# A helical minibinder for an arginine-rich surface

A charged protein surface poses a chemical problem: its side chains are already well served by water, and a binder must replace whatever hydration it takes away. The target here was a DUF1631 domain-containing protein from a Betaproteobacteria bacterium, at a site where many arginines and lysines lie among a few nonpolar residues. All structures and binding effects were computed rather than measured, and they may be mistaken.

Target sequence: MEQQMASLQQLKLISAKRQQSVDPTQFRRFKLAGRLEDQIALAQAMLERRTYTKERVRSVRDASGMRSSVQVHTRVKPWWWVMENGKLALSIRYGSRVIALSPKSNAIECASLNDVVQALATVKAVVEAGELDAAITAVSEKVRAGFKA

Starting binder, 92 residues: SDELIEELEDAIDEFEEDFEIGMEELQAAIDRLEAEGEPVEELRRALRLGAEVYVAAEERGAEEIPEEERAEVLERLREAIDRLEEARRAAQ

Folding the sequences together gives this model.
């Protein structure tokens, strides 16, 4: 009366490391594209003389430690301002920092708020095509280096 | 100033959406508050906790900061803001 005992020797044992599937560059493109959509929505609302807030779901805890969700409205600050010549300047931001759009340029000149909407849409397409990856990586590395100081 | 307090609250809103960007905005807002002479010690401690959480997550190879760790940093930040606002009201 003999039974075969279960043993790890019956298994093919290996050493393996699970690969991460998230590309940090693609993740940052996605996040920046979302911020650009927020700016487009803000500019469109201002053209229609409406206020704009972004709706988000906030996770909160009660005194017992139970999580629940509440809906909150957050402000979106414009990435553009009026220059002394009366035209608008638009910068593409990463937090409080400005993303370099070329080696010598960090802003886009716009004649009107309608032009701001169009410029934002163009930049969103440029970001999604990967044309700003180096600039986004550079600013993200500066931010992350600040955390480690 | 009341404008810098609003910037701090806006940075908290950003932190809930994006840890990295929110931390950067918090750093910038806290630096400006300190330059105006506001008491930022508790805010700095909360920011340091956030930096520690970020570094630990990077060392583990984590793709994102786990929600529980983000929530802990957020609670410390909100407590620090509440205390700052109380101190400002008491000084008036």
């Amino acid at each position: 009366m003999e039974q075969q005992m279960a043993s790890l020797q019956q298994l093919k044992l290996i050493s393996a490391k699970r690969q991460q599937s998230v590309d940090p560059t693609q993740f940052r493109r996605f996040k920046l594209a979302g911020r650009l959509e927020d700016q487009i929505a803000l500019a469109q609302a201002m053209l229609e003389r409406r206020t704009y807030t972004k709706e988000r779901v906030r996770s909160v805890r009660d005194a017992s430690g139970m999580r629940s969700s509440v809906q909150v409205h957050t402000r979106v600050k414009p990435w553009w301002w009026v220059m002394e010549n009366g035209k608008l300047a638009l910068s593409i931001r990463y937090g409080s920092r400005v993303i370099a759009l070329s080696p010598k340029s960090n802003a886009i000149e716009c004649a009107s708020l309608n032009d701001v909407v169009q410029a934002l849409a163009t930049v969103k397409a440029v970001v999604e095509a990967g044309e700003l990856d180096a600039a986004i990586t550079a600013v993200s590395e500066k931010v992350r280096a600040g955390f480690k100081a | 100033s009341d404008e810098l307090i609003e910037e701090l609250e806006d940075a908290i809103d950003e932190f809930e959406e994006d840890f990295e960007i929110g931390m950067e905005e918090l750093q910038a807002a806290i630096d400006r508050l300190e330059a105006e002479g506001e008491p930022v010690e508790e805010l700095r401690r909360a920011l340091r906790l956030g930096a520690e959480v970020y570094v630990a997550a990077e060392e583990r190879g984590a793709e994102e900061i786990p929600e529980e760790e983000r929530a802990e940093v957020l609670e410390r930040l909100r407590e620090a803001i509440d205390r700052l606002e109380e101190a400002r009201r008491a000084a008036q």

Each candidate was made by editing the parent sequence, the best binder up to that point, and was compared with it. An edit was carried forward only where stated.

## The loop at position 63 and helix 2

The first edit, Glu63Ile, replaced a loop glutamate that grazed target Ser21 and Val22. With it, the binder was predicted to hold the target more firmly. Isoleucine nestled against target Val22, Pro24 and Phe27, and binder Glu20 gained a salt bridge to target Arg28. A branched hydrocarbon probably suited this nonpolar patch better than a carboxylate, which is costly to bury. The candidate became the parent sequence.

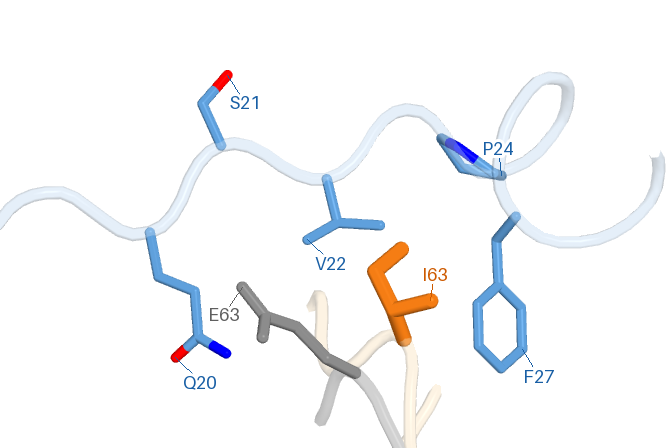
Glu63Ile beside target Val22, Pro24 and Phe27, with the old side chain gray, the new one orange and target residues blue. Each close-up shows one of several predicted models, with close polar atoms joined by dashes; the text follows the consensus of the predictions, so the two can differ.

Next came Asp18Val+Glu20Lys+Gln27Leu+Glu75Leu. Binder Asp18 had rested on target Lys31, Gln27 on target Phe147, and Glu75 on nothing consistently. Glu20, in helix 2, had paired with target Arg28, hydrogen-bonded to Tyr94 and Ser140, and lain against Arg144 and Phe147. Under these edits, predicted binding was far worse, and no reliable bound arrangement emerged. Stripping acids from a partner of this basic surface was a plausible cause, though no single edit could be blamed.

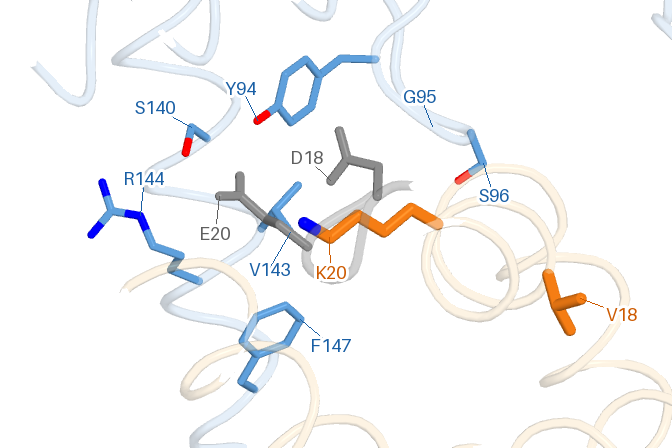
Glu20Lys and Asp18Val, overlaid on the parent's pose, with target Tyr94, Ser140, Arg144 and Phe147.

Ile21Ala shortened a helix 2 side chain that leaned on target Tyr94. The variant's engagement with the target faded in the model. Alanine still reached the ring but perhaps covered it less well. Elsewhere, target Arg67 changed salt-bridge partners from binder Glu67 to Glu75.

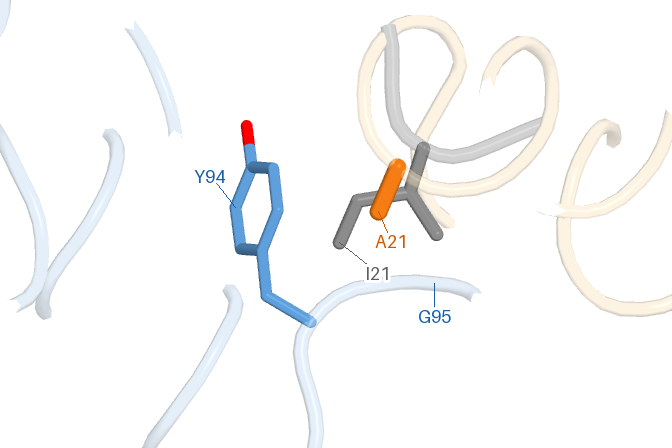
Ile21Ala beside target Tyr94 and Gly95.

## Helix 4 and the central contacts

Glu75Arg reversed a helix 4 charge that had no steady target partner in the parent sequence. The predicted result was that binding held about steady. Arginine found no lasting partner either, which probably explained the indifference.

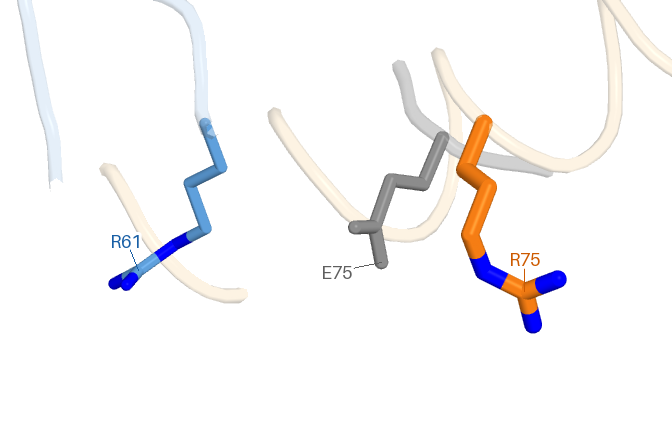
Glu75Arg near target Arg61.

Glu17Asp+Ile21Ala+Glu24Asp+Glu79Asp shortened four side chains. Binder Glu17 had formed salt bridges with target Lys54 and Arg56, and Ile21 had touched target Tyr94. Glu24 had engaged target Ser96, Arg97 and Val143, while Glu79 lacked a regular contact. In terms of predicted binding, this was an improvement, and it became the parent sequence.

Binder Asp17 kept the salt bridges and added contact with target Arg35 and a backbone hydrogen bond to Lys31, despite lying near the acidic Asp38. Binder Asp24 kept its hydrogen bonds to target Ser96 and its salt bridge to Arg97, and binder Glu75 now paired with target Arg67. Shorter acids may have lost less flexibility on binding, but the credit belonged to the combination, which included an edit that had been unfavorable alone.

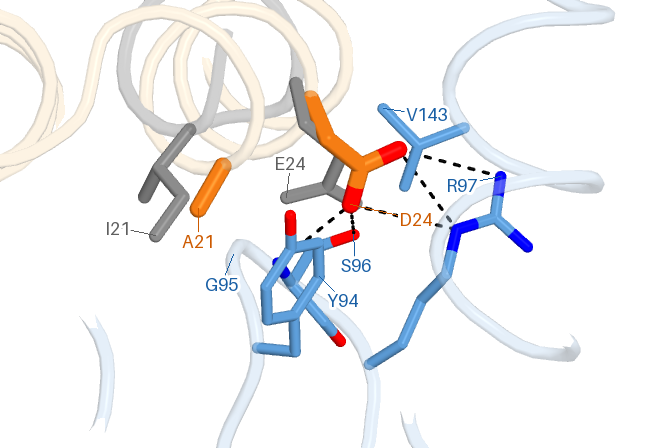
Glu24Asp and Ile21Ala with target Tyr94, Ser96, Arg97 and Val143.

Glu6Asp+Glu20Tyr+Asp24Glu+Ala51Met altered the binder's partners for target Arg75 (Glu6), Arg28 (Glu20), Arg97 (Asp24) and Phe147 (Ala51). The set was expected to weaken binding greatly. The binder shifted, Asp6 lost the salt bridge, and Tyr20 only skimmed target Val143, Arg144 and Phe147. Glu24 and Met51 retained their predecessors' main partners. Losing the polar network at position 20 was a likely contributor.

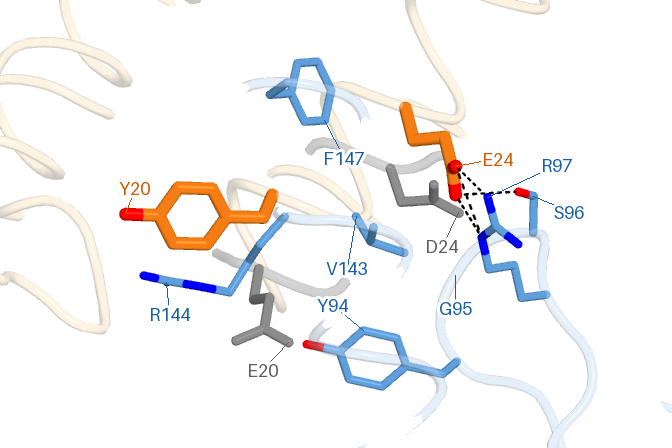
Asp24Glu and Glu20Tyr with target Tyr94, Ser96, Arg97, Arg144 and Phe147.

Glu75Arg was then tried in the current parent, where the glutamate bridged target Arg61 and Arg67. With this edit, the modelled binder held the target about as firmly. Those bridges vanished and the arginine sat near the like charge of target Arg61, while binder Asp13 gained a bridge to target Arg56. Position 75's ion pairs were apparently dispensable.

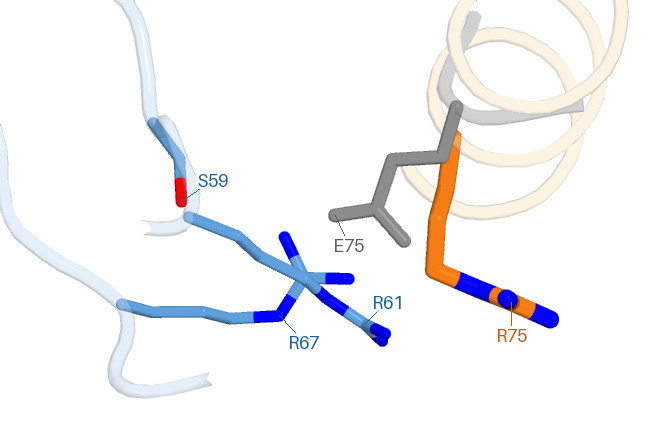
Glu75Arg with target Ser59, Arg61 and Arg67.

Met23Leu changed a helix 2 residue lying against target Phe147. Under this edit, predicted binding was essentially unaffected. Leucine met the same ring, suggesting that either nonpolar side chain could serve.

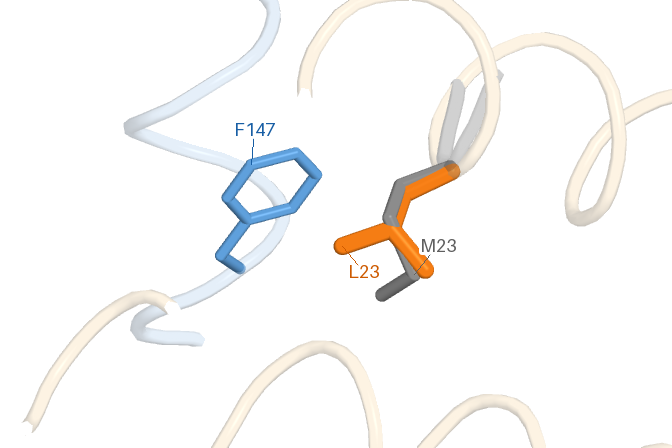
Met23Leu beside target Phe147.

## Helix 1 and its neighbors

In Glu6Asp+Glu7Gln+Asp17Phe+Glu25Ala, the outgoing binder residues were all acids. Glu6 had paired with target Arg75, Glu7 had brushed Arg75 and Lys77, Asp17 had bridged Lys54 and Arg56, and Glu25 had touched Gly95. The variant's predicted engagement weakened. Phe17 lay against target Lys31 and Arg35, and Ala25 still touched Gly95, but the salt bridges from binder positions 6 and 17 were gone. Nonpolar contact seemingly did not repay the lost charge pairing.

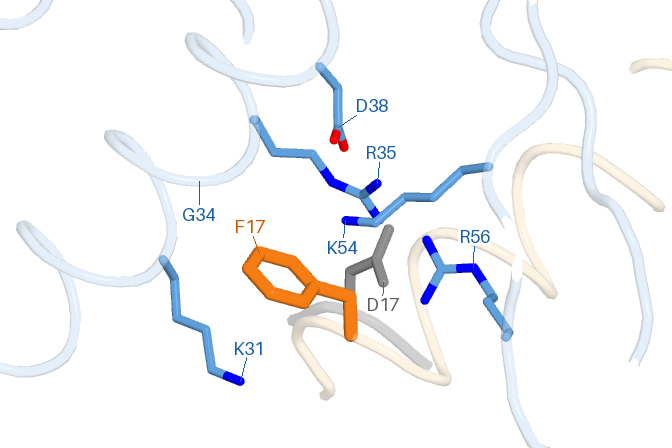
Asp17Phe among target Lys31, Arg35, Asp38, Lys54 and Arg56.

Asp17Glu+Ala21Ile+Ile63Ala+Glu69Asp involved the binder's contacts with target Lys54 and Arg56 (Asp17), Tyr94 (Ala21), and Val22, Pro24 and Phe27 (Ile63). Glu69 had no stable contact. The computed verdict was that binding deteriorated sharply. Glu17 and Ile21 remained well engaged, but Ala63 reached only target Val22, and binder Glu20 slipped off target Arg144 and Phe147. Uncovering the nonpolar patch probably mattered, although this candidate did not isolate that effect.

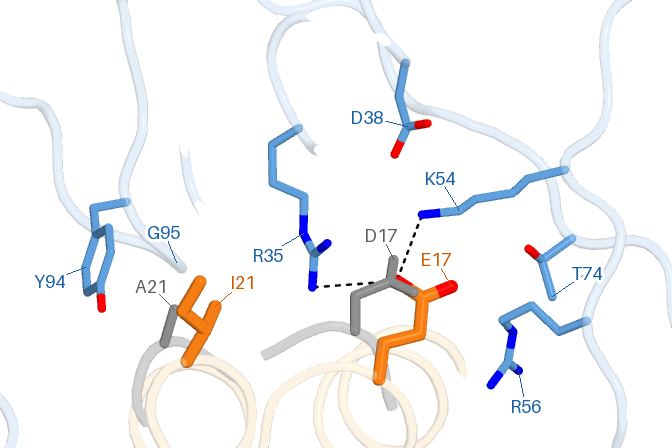
Asp17Glu and Ala21Ile with target Arg35, Lys54, Arg56 and Tyr94.

Phe19Tyr added a hydroxyl to a helix 2 residue without persistent target contact. For predicted binding, it was neither a clear gain nor a clear loss. Tyrosine likewise stayed off the target, presumably leaving the hydroxyl little to do.

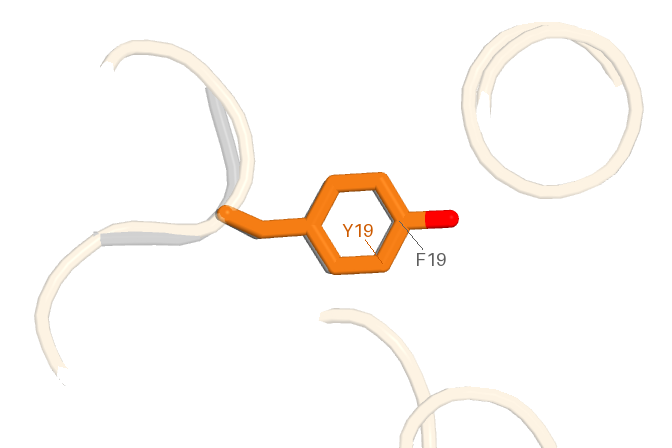
Phe19Tyr, with no target residue close enough to be drawn.

Asp10Asn+Glu20Gln+Glu25Ser+Gln27Ser replaced the binder's salt-bridge partners for target Arg75 (Asp10) and Arg28 (Glu20), along with residues touching target Gly95 (Glu25) and grazing Gly146 (Gln27). These edits were expected to weaken binding. Gln20 preserved hydrogen bonds to target Tyr94 and Ser140, and Ser25 added one to the backbone of target Ser96, but neither amide could form a salt bridge. Hydrogen bonding alone apparently could not stand in for charge, though the edits' shares were unresolved.

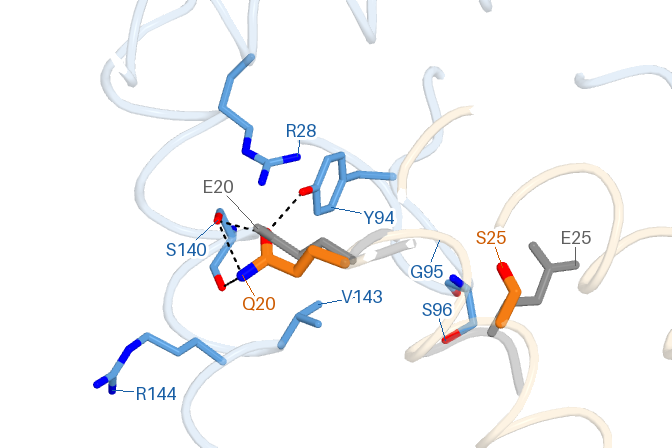
Glu20Gln and Glu25Ser with target Arg28, Tyr94, Ser96 and Ser140.

## Side chains along helices 2 and 3 and the loop

Ala28Glu lengthened a helix 2 residue that only just reached target Ser96. With it, the binder was predicted to hold the target about as firmly. Glutamate hydrogen-bonded to the serine, perhaps gaining little over the bonds both could make with water.

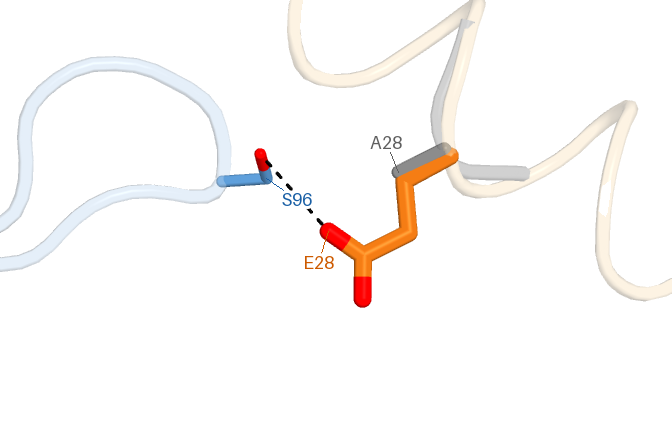
Ala28Glu beside target Ser96.

Ala28Asp put a shorter acid in place of the same lightly touching alanine. Under this edit, computed binding was much the same. Aspartate rested against target Ser96 without the hydrogen bond, again suggesting a permissive position.

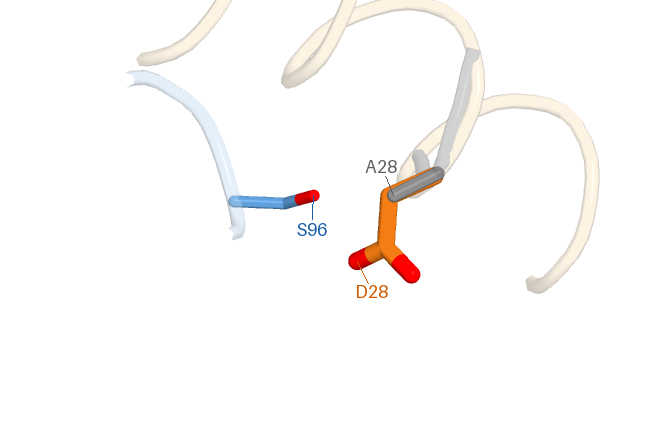
Ala28Asp beside target Ser96.

Tyr54Glu removed a helix 3 ring that lay against target Arg144 and Phe147. The variant's engagement was predicted to fade. Glutamate touched both residues and even formed a salt bridge with the arginine. A broad aromatic face probably suited the flat guanidinium and phenyl groups better than another charge did.

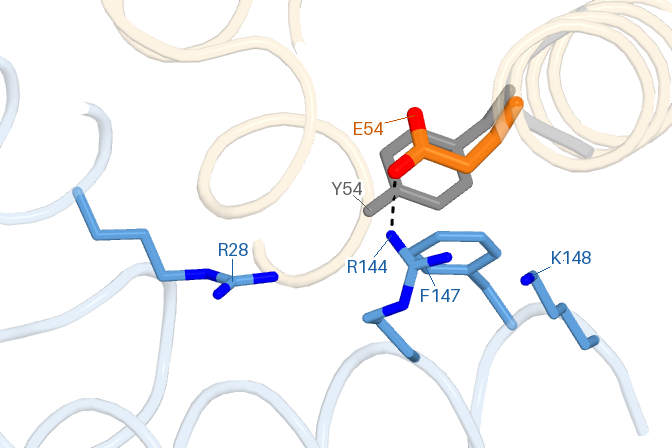
Tyr54Glu with target Arg28, Arg144, Phe147 and Lys148.

Asp24Lys reversed the helix 2 charge that paired with target Arg97 and accepted hydrogen bonds from Ser96. In the prediction, binding deteriorated severely, and the binder could not be placed with confidence. Lysine would likely repel the arginine, and its ammonium group cannot accept hydrogen bonds.

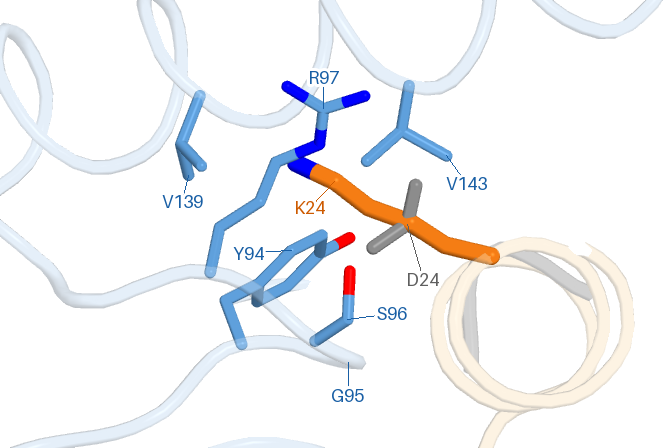
Asp24Lys, overlaid on the parent's pose, with target Ser96, Arg97 and Val143.

Ile63Glu restored the original loop residue where isoleucine had covered target Val22, Pro24 and Phe27. In predicted binding, this was a step backward. Glutamate touched Val22 and Pro24 but missed Phe27, supporting the inference that this patch preferred a sizeable hydrocarbon.

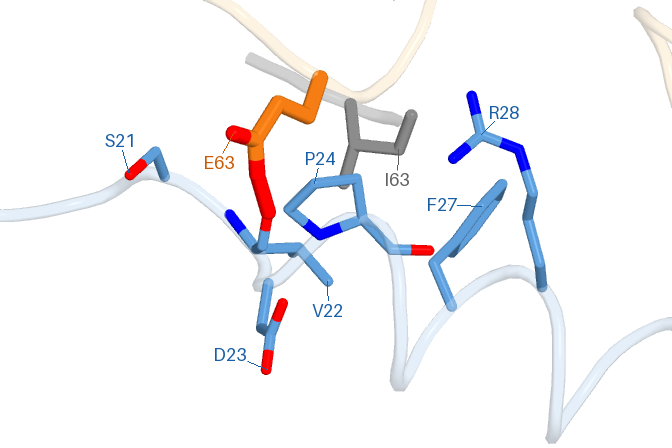
Ile63Glu with target Val22, Pro24 and Phe27.

Glu20Lys, made alone, replaced the acid linking target Arg28, Tyr94 and Ser140. It was expected to weaken binding drastically. Lysine kept only a contact with target Arg144, which binder Tyr54 no longer touched. A positive charge among arginines, unable to accept the former hydrogen bonds, probably disrupted the whole neighborhood.

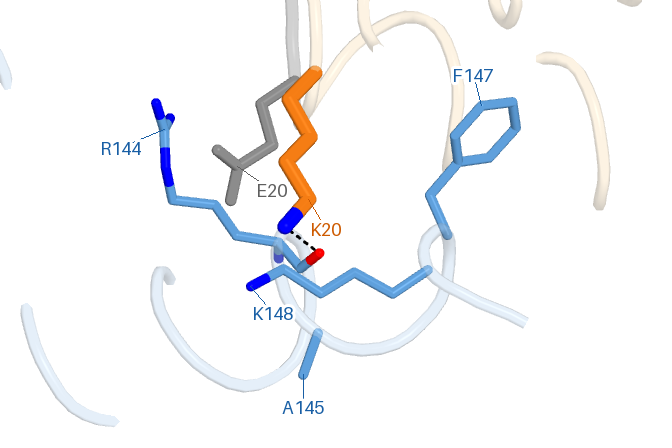
Glu20Lys with target Arg144, Phe147 and Lys148, the parent being overlaid on the candidate's pose.

## What the target wants

The best design carried Glu17Asp+Ile21Ala+Glu24Asp+Glu63Ile+Glu79Asp. It was predicted to bind far better than the starting binder, through a confidently modelled interface.

Final binder: SDELIEELEDAIDEFEDDFEAGMDELQAAIDRLEAEGEPVEELRRALRLGAEVYVAAEERGAIEIPEEERAEVLERLRDAIDRLEEARRAAQ

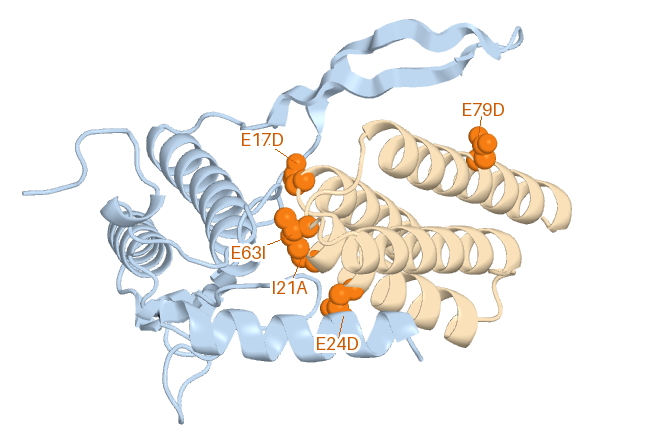
The final complex, with the target pale blue, the binder pale orange and side chains differing from the start as orange spheres.

The predictions favored acids at two binder positions above all: glutamate at 20, facing target Arg28, Tyr94 and Ser140, and an acid at 24, facing target Ser96 and Arg97. Acids at binder positions 6, 10, 13, 16 and 17 complemented target Lys54, Arg56, Arg58 and Arg75, although none was tested alone.

The predictions also favored isoleucine at binder position 63 over target Val22, Pro24 and Phe27, and tyrosine at binder position 54 against target Arg144 and Phe147. Binder positions 19, 23, 28 and 75 tolerated the edits tried, while alanine at 21 was favored only in combination. The changes to avoid were lysine at 20 or 24, removal of several interface acids together, and a carboxylate at 54 or 63, even where it offered a new salt bridge.